A tryptophan, set in a helix with a methionine beside it and acidic residues a turn away on either side, is the most distinctive residue of this site on coenzyme PQQ synthesis protein D (PqqD) from Actinomycetes. PqqD was the target for a ranked series of variants of a 120-residue nanobody.

Target sequence: MPVRPVPGVKVTVSQNGRLQLFSTLTEKRFECNGVGTAIWIALRQHDGKTGAAATMLADLWRTDPDNTLADIEMWVDELTDAGLLHTES

Starting nanobody sequence: QLQLQESGPGLVKPSETLSLTCTVSGGSISTLVYYWGWIRQPPGKGLEWIGHIDFPGDTIYNPSLENRVTISVDTSKNQFSLKLSSVTAADTAVYYCAREFDLDDGISHRGQGTLVTVSS

Structure prediction before any mutation:
């Protein structure tokens, strides 16, 4: 199930290398920390597929792939609840 | 679900160290996407954020308290802790542990709180 930005969300990179998400509909801003920035980049590189992103990040971070997937899913759930992401069915 | 439970002495002498532990159940403390924090509410006052720690061990503390605060994680027990040194009567409060996310008001889950009294 691919994860996508909600229409109207703009993504920029701040000077410290962190992603900023801006909803043009709600005018809310969110700056990702380093982990959130890495998750976003991995999702973008893998067509919003959380499994592939988890495999990539688990290799990079040398963490357990199942735990990494759970972290990515929790992060996606938080941003979905905030109206910044959605999962295509 | 996820539950947070504070534990520790309810009475601490002035100039000593307040020490509290938060036990996390129904979820792992080893997550990279949340922070583990402490907040307190002195009698008749609002909530005051003390600080938080992430799983790798990086901390951020309230600047007004930072010289006296240590927050740490024990992953083998699925716990995190607060030490507040050199306490005075001003440190009497209900202390809460919390799971924080870096988006809304910051708190996704909070414990029931534990009263710590500093007795002079």
């Amino acid at each position: 199930m691919p994860v996508r930005p909600v229409p109207g969300v703009k993504v920029t990179v701040s000077q410290n290398g962190r992603l900023q998400l801006f909803s043009t509909l709600t005018e809310k801003r969110f700056e990702c920390n380093g982990v959130g920035t890495a998750i976003w980049i991995a999702l973008r590189q893998h067509d919003g597929k959380t499994g592939a992103a988890a495999t990539m990040l688990a290799d990079l971070w040398r963490t357990d792939p199942d735990n990494t997937l759970a972290d990515i899913e929790m992060w996606v759930d938080e941003l979905t609840d905030a109206g910044l992401l959605h999962t295509e069915s | 679900q996820l539950q947070l439970q504070e534990s520790g002495p309810g009475l601490v002498k002035p100039s000593e160290t307040l020490s509290l532990t938060c036990t996390v159940s129904g979820g792992s403390i080893s997550t990279l996407v949340y922070y583990w924090g402490w907040i307190r509410q002195p009698p008749g006052k609002g909530l005051e954020w003390i600080g938080h720690i992430d799983f790798p061990g990086d901390t951020i503390y309230n600047p007004s308290l930072e010289n006296r605060v240590t927050i740490s994680v024990d992953t083998s027990k699925n716990q995190f802790s607060l030490k507040l040194s050199s306490v005075t009567a001003a440190d009497t409060a209900v202390y809460y542990c919390a799971r924080e996310f870096d988006l809304d008001d910051g708190i996704s889950h909070r414990g029931q709180g534990t009263l710590v009294t500093v007795s002079s």

All structures and binding effects here are predictions, so experiments might show something different. Each variant was built on the best design so far, called the working design, and compared with it. Residues are numbered sequentially along each chain, without an antibody numbering scheme.

## Y34R + L103I

For the Y34R + L103I variant, predicted affinity declined. The binder traded an aromatic ring in CDR1 for a flexible, positively charged arginine, and a CDR3 leucine for its beta-branched isomer. Neither the starting design nor this variant could be placed reliably on the target, so contacts could not explain the decline.

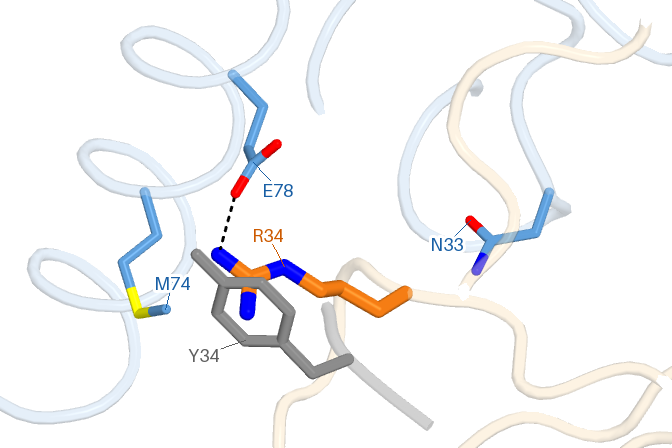
Y34R is shown with the old side chain in gray, the new one in orange, and target residues Asn33, Met74 and Glu78 in blue. In every panel, a dashed line is a polar contact in that particular model; the text goes by what most predictions agree on, which may be fewer bonds.

## F101K + L103I

Against the target, F101K + L103I was predicted to perform worse than the working design. The isoleucine came this time with a lysine in place of the binder's Phe101, also in CDR3. Giving up a hydrophobic ring for a charge may have been costly, but the binding geometry remained uncertain.

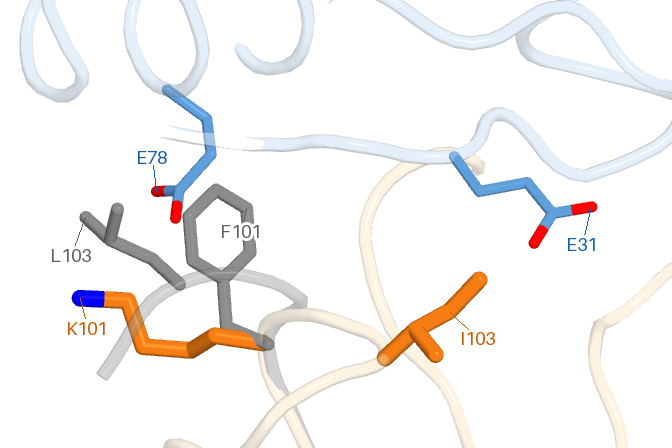
F101K + L103I is shown near target Glu31 and Glu78, with the old binder laid onto the new pose.

## Y35N + R99H

With Y35N + R99H, the binder appeared to bind less tightly in the model. Both side chains became shorter, with CDR1 losing an aromatic ring and the base of CDR3 losing a dependable positive charge. There was no trustworthy pose to show which mattered.

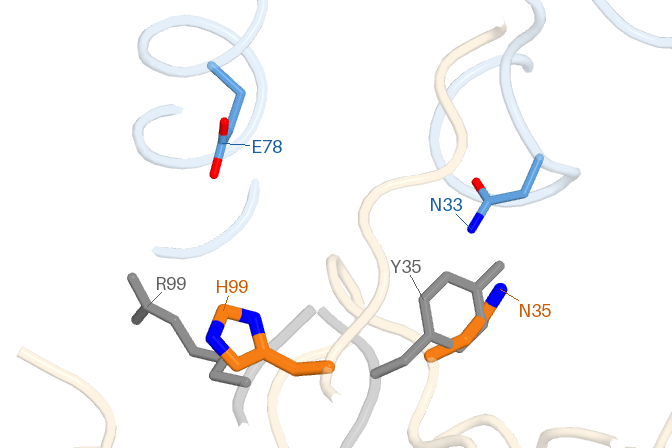
Y35N + R99H is shown with target Asn33 and Glu78.

## D102N + L103N

Judged against the working design, the D102N + L103N variant's predicted hold was looser. Adjacent asparagines replaced an acid and a hydrophobic residue in the binder's CDR3, leaving that stretch neutral and polar. The complex was again too uncertain to supply a reason.

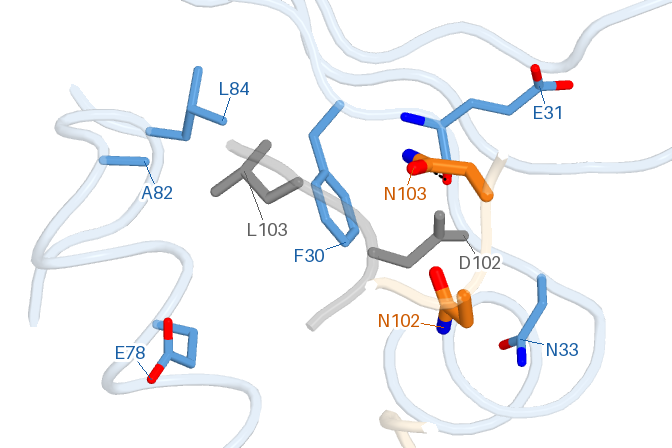
D102N + L103N is shown among target Phe30, Glu31, Asn33, Glu78, Ala82 and Leu84.

## V33Y + L103F

I'd call V33Y + L103F a predicted loser for binding. Aromatic rings replaced smaller aliphatic side chains in the binder's CDR1 and CDR3, but the added bulk produced no well-defined interface. The starting sequence remained the working design.

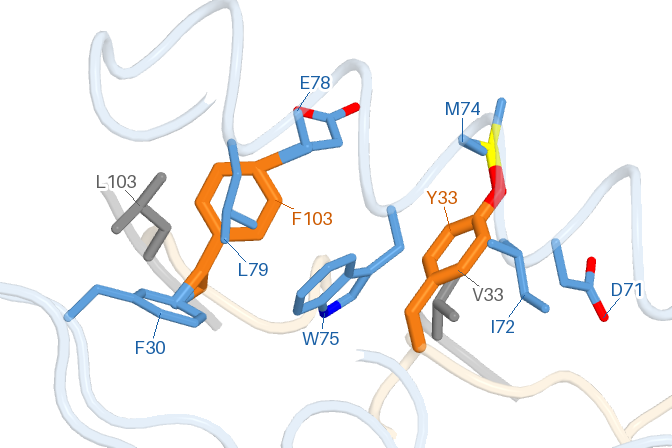
V33Y + L103F is shown with target residues including Phe30, Asp71, Met74, Trp75 and Glu78.

## V33I + P56F

For the V33I + P56F variant, predicted affinity improved, and a credible pose emerged. In CDR1, the binder's Ile33 lay against Asp71, Met74 and Trp75 on a target helix. In CDR2, its Phe56 met the target's Trp61.

Isoleucine keeps valine's beta branch and adds a carbon, which may have filled the space beside Trp75 better, while phenylalanine offered Trp61 an aromatic partner. Either or both could have produced the gain. Both were carried forward in the new working design.

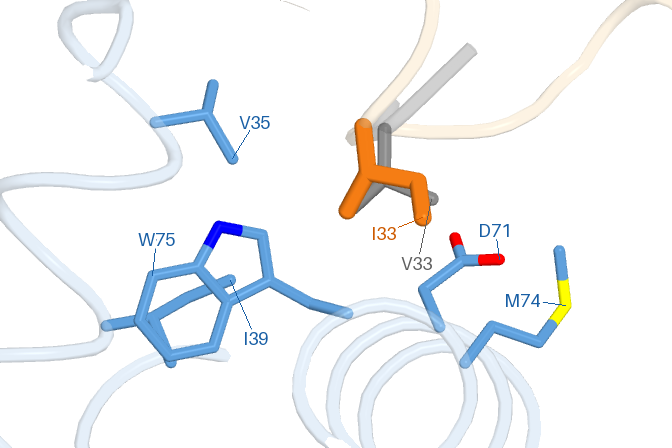
V33I is shown with target Val35, Ile39, Asp71, Met74 and Trp75.

## L32K + D102S

L32K + D102S performed worse than the working design in the prediction. The binder's Leu32 had nestled against target Trp61, Thr68 and Asp71, with a hydrogen bond from its backbone to Asp71. Its Asp102 had touched target Cys32 and Asn33 and bonded to the Asn33 backbone.

The variant had no dependable pose. Lysine's charge may have suited the tryptophan surface poorly despite the nearby acid, and serine may have been too short to keep the bond.

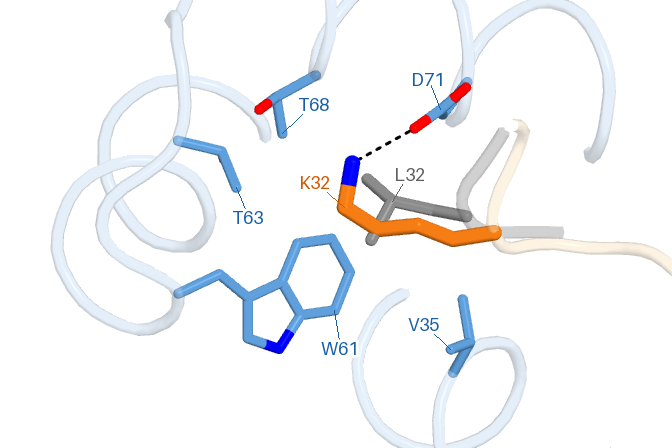
L32K is shown with target Val35, Trp61, Thr63, Thr68 and Asp71.

## Y34H + D104Y

With Y34H + D104Y, the binder was expected to bind less tightly. Its Tyr34 had rested on target Met74 and Glu78 and hydrogen-bonded to Glu78, while its Asp104 in CDR3 had touched target Phe30. The variant's placement was uncertain. Histidine can donate a hydrogen bond but lacks tyrosine's reach, which could account for part of the loss.

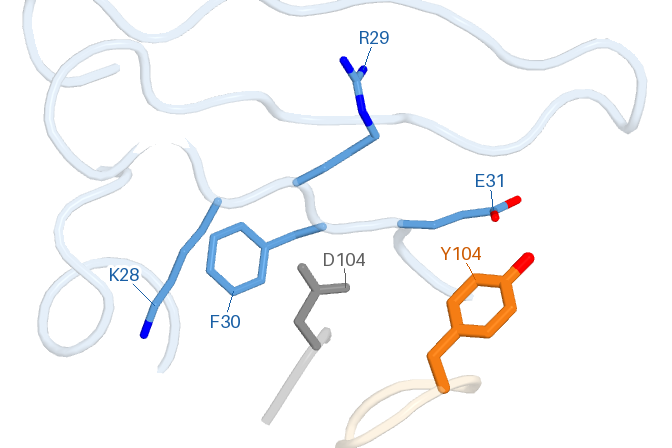
D104Y is shown near target Lys28, Arg29, Phe30 and Glu31, with the variant laid onto the earlier design's pose.

## F56R + D102N

Next to the working design, the F56R + D102N variant's modelled hold was neither firmer nor looser. The binder's Arg56 only grazed target Trp61 and Thr63, where phenylalanine had sat against Trp61. Its Asn102 brushed target Glu31 in place of the aspartate's contacts with Cys32 and Asn33. Packing was also lost between binder Tyr35 and target Asn33, and between binder Phe55 and target Thr63.

This thinner interface did not explain the even result. Neither substitution was kept.

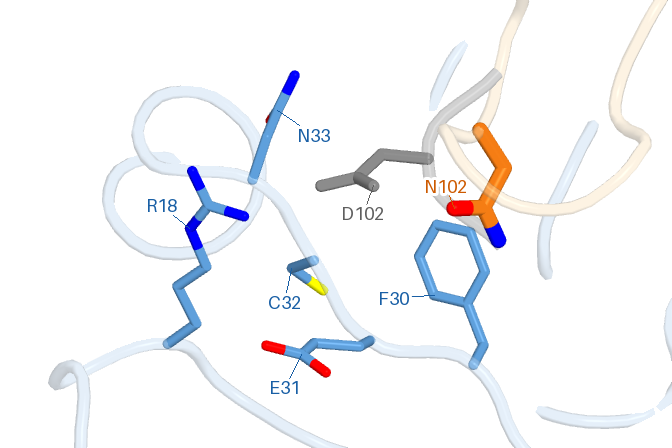
D102N is shown with target Arg18, Phe30, Glu31, Cys32 and Asn33.

## T31S + Y34L

I'd call T31S + Y34L a heavy loser for predicted binding. In CDR1, the binder's Thr31 had hydrogen-bonded to target Asp71, and its Tyr34 had bonded to Glu78 while covering Met74. Serine retains a hydroxyl, whereas leucine has neither hydroxyl nor ring. That made Y34L the likelier cause, although the variant gave no reliable structure to check.

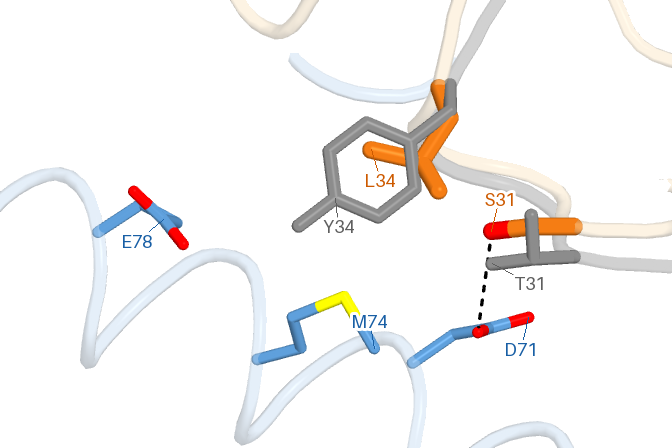
T31S + Y34L is shown with target Asp71, Met74 and Glu78.

## L32Y + F56W

For L32Y + F56W, computed affinity fell. The binder's Leu32 and Phe56 had both leaned on target Trp61, and both were replaced by something larger. Crowding around that shared tryptophan was a plausible reason, but the new rings could not be located with confidence.

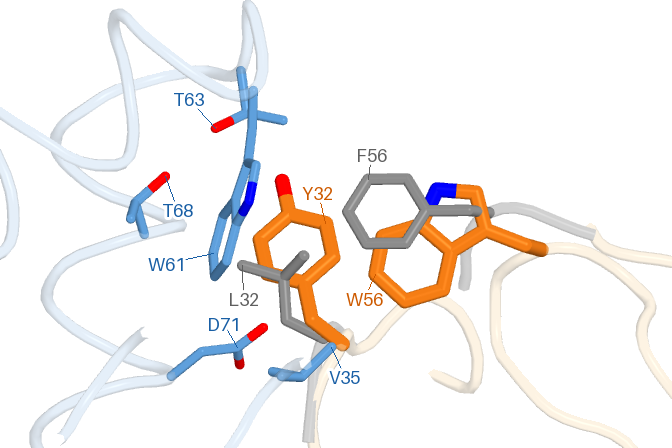
L32Y + F56W is shown with target Val35, Trp61, Thr63, Thr68 and Asp71.

## I33V + F101S

Against the target, I33V + F101S was predicted to perform far worse than the working design. The binder's Ile33 had covered target Asp71, Met74 and Trp75, and its Phe101 had continued along the helix over Trp75, Glu78 and Leu79. Trimming one and replacing the other with a small polar residue probably stripped much of the hydrophobic cover from Trp75. No convincing pose remained.

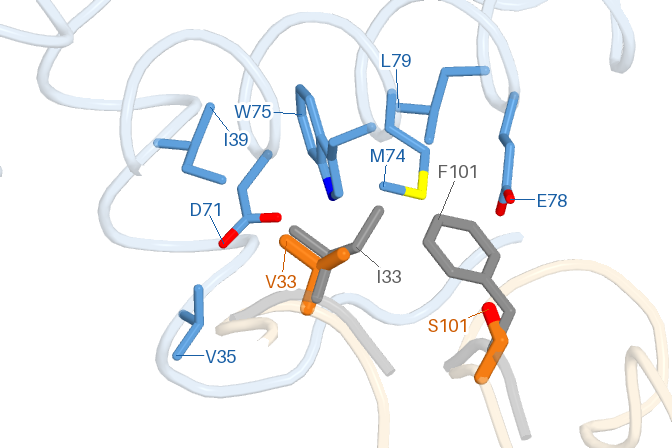
I33V + F101S is shown with target residues including Asp71, Met74, Trp75, Glu78 and Leu79.

## I60D + D102N

With I60D + D102N, the modelled binder appeared to bind more tightly. Its position 102 shifted from target Cys32 and Asn33 to lie against Phe30 and hydrogen-bond to the Glu31 backbone. Nearby, binder Leu103 reached target Ala82, and binder Asp104 formed a backbone-to-backbone bond with target Arg29. The bond from binder Thr31 to target Asp71 was lost.

Unlike aspartate, asparagine can donate as well as accept hydrogen bonds, which may suit a strand's exposed backbone. Yet D102N had brought no gain in its earlier pairings, so I60D in CDR2 may have contributed, even though neither residue there made lasting contact with the target. Both substitutions entered the working design.

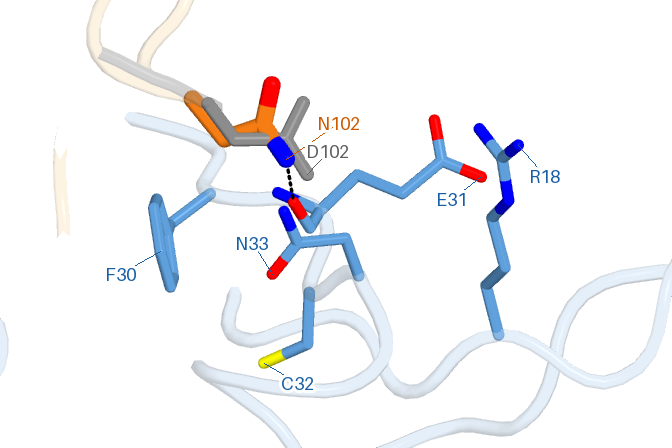
D102N is shown beside target Arg18 and the stretch from Phe30 to Asn33.

## I33L + Y34S

Judged against the new working design, the I33L + Y34S variant's predicted hold was far looser. The binder's Ile33 had fitted against target Asp71, Met74 and Trp75, and its Tyr34 had bonded to Glu78. Leucine has the same size as isoleucine but a different shape, and serine's hydroxyl probably fell short of the acid. With the pose now uncertain, either could have been responsible.

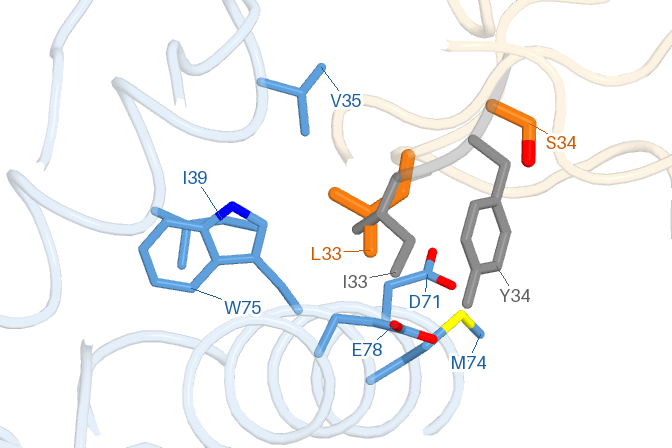
I33L + Y34S is shown with target Val35, Ile39, Asp71, Met74, Trp75 and Glu78.

## S30P + D104Y

On the prediction, I'd call S30P + D104Y a loser for binding. Proline in CDR1 gave up the light touch between binder Ser30 and target Asp71. The binder's Tyr104 still lay against target Arg29, but without the aspartate's hydrogen bonds to that residue's backbone. Binder Asn102 also slipped off target Phe30, and binder Leu103 off Ala82, suggesting that the larger ring had displaced CDR3.

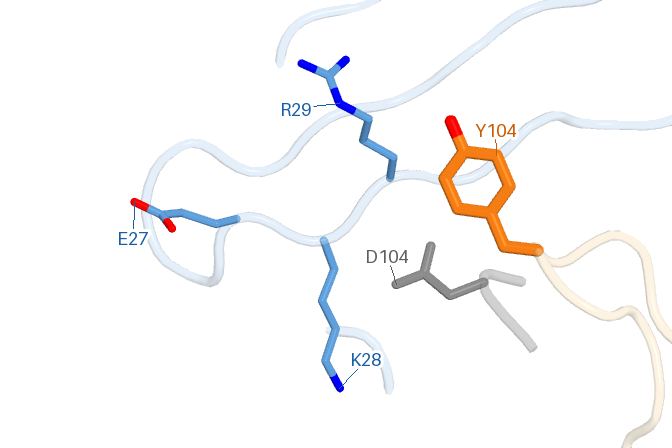
D104Y is shown with target Glu27, Lys28 and Arg29.

## F56Y + F101A

For F56Y + F101A, predicted affinity dropped sharply. The binder's Phe56 had contacted target Trp61, while its Phe101 had bridged Phe30 on the target strand and Trp75, Glu78 and Leu79 on the helix. The variant could not be positioned reliably. Removing the bridging ring seemed a likelier cause than adding a hydroxyl at position 56, where even arginine had been tolerated in another pairing.

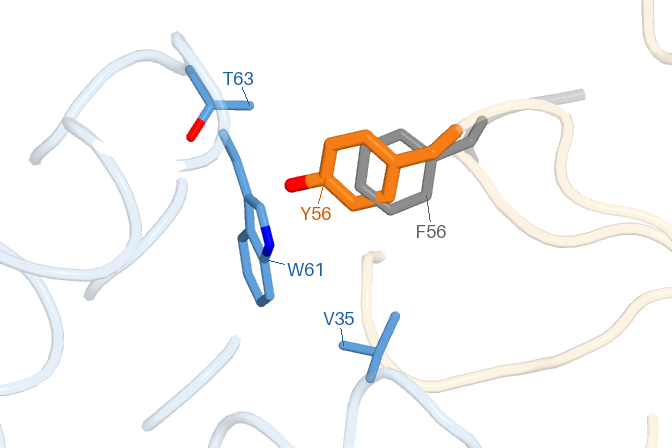
F56Y is shown with target Val35, Trp61 and Thr63.

## L32I + D104Y

In the model, L32I + D104Y performed worse than the working design. The binder's Ile32 kept leucine's contacts and added target Val35, but CDR3 rearranged. Tyr104 rested on target Phe30, abandoning the aspartate's bonds to Arg29. Binder Phe101 and Asn102 both lost Phe30, and Asn102 exchanged its bond to the target's Glu31 backbone for one to Asn33. Binder Leu103 picked up target Leu79.

Every variant containing D104Y had now fared worse, which cast suspicion on the tyrosine, though it was never tested alone.

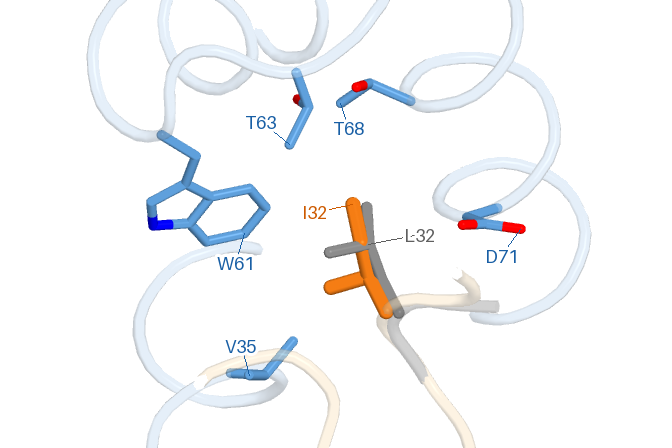
L32I is shown with target Val35, Trp61, Thr63, Thr68 and Asp71.

## I33M + R99L

With I33M + R99L, the binder was predicted to bind far less tightly. Its Ile33 had sat against target Asp71, Met74 and Trp75, whereas its Arg99 had only skimmed Glu78. Flexible methionine may have fitted the helix less well, and losing arginine may have removed an attraction to the acidic surface or altered CDR3's shape. No clear pose was available to distinguish these ideas.

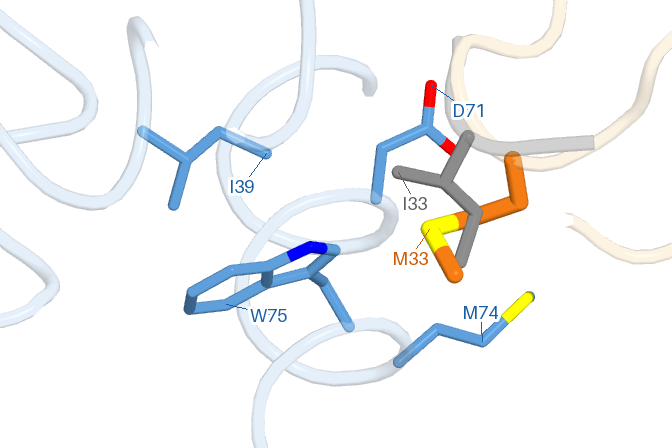
I33M is shown with target Ile39, Asp71, Met74 and Trp75.

## L103S + G106R

Compared with the working design, the L103S + G106R variant's predicted hold was far firmer. In CDR3, Ser103 gave up leucine's contacts with target Phe30 and Ala82, while Arg106 settled against Phe30 from a position where glycine had made no consistent contact. Binder Thr31 regained its bond to target Asp71, and binder Asn102 added packing against Cys32 and a bond from its own backbone to Asn33. In exchange, binder Asp104 lost its bonds to target Arg29, and binder Tyr35 its packing against Asn33.

Arginine's long chain and flat, charged tip suit an aromatic neighbor, and the smaller serine may have let the loop resettle. Their contributions could not be separated, and both were kept.

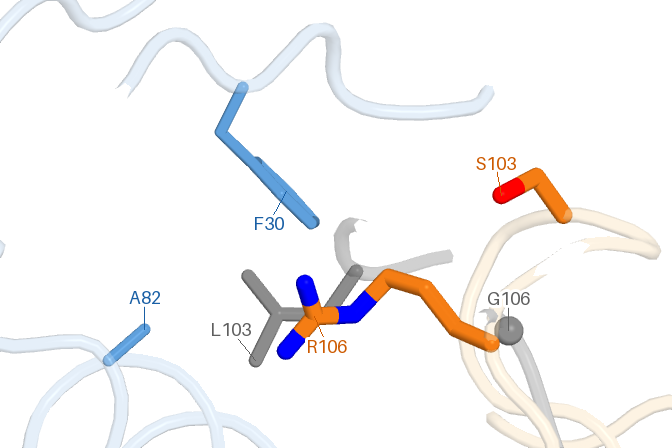
L103S + G106R is shown with target Phe30 and Ala82, with the old binder laid onto the new pose.

## What this target wants

The best design overall carried V33I + P56F + I60D + D102N + L103S + G106R. It was predicted to bind far better than the start, and its interface was modelled with confidence.

Final sequence: QLQLQESGPGLVKPSETLSLTCTVSGGSISTLIYYWGWIRQPPGKGLEWIGHIDFFGDTDYNPSLENRVTISVDTSKNQFSLKLSSVTAADTAVYYCAREFNSDDRISHRGQGTLVTVSS

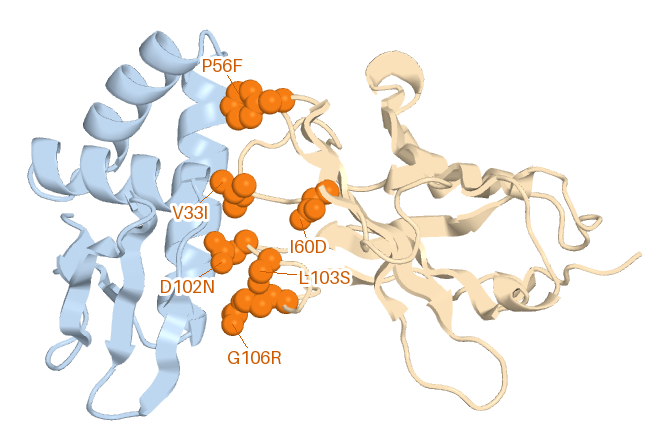
The whole final complex is shown with the target in pale blue, the binder in pale orange, and side chains that differ from the start as orange spheres.

The predictions favor well-fitted hydrophobic side chains around the target's two contacted tryptophans. For Trp75, that means a beta-branched isoleucine at binder position 33 and a phenylalanine at 101 that also reaches target Phe30 and Leu79. For Trp61, it means an aliphatic residue at binder position 32 and, less strictly, a phenylalanine at 56, with binder Phe55 alongside on target Thr63.

Around this core, they favor hydrogen-bonding side chains: binder Thr31 for target Asp71, Tyr34 for Glu78, and Tyr35 for Asn33. Along the target's strand and adjoining loop, the preferred combination is binder Asn102 bonding to the Glu31 and Asn33 backbone, a small serine at 103, and an arginine at 106 against Phe30.

The predictions argue against removing the binder's rings at 34 or 101, replacing Ile33, enlarging 32 and 56 together, or putting tyrosine at 104. Each warning rests on paired substitutions, but every one of the steepest predicted losses involved binder Ile33, Tyr34 or Phe101, which together cover the target's Trp75 helix.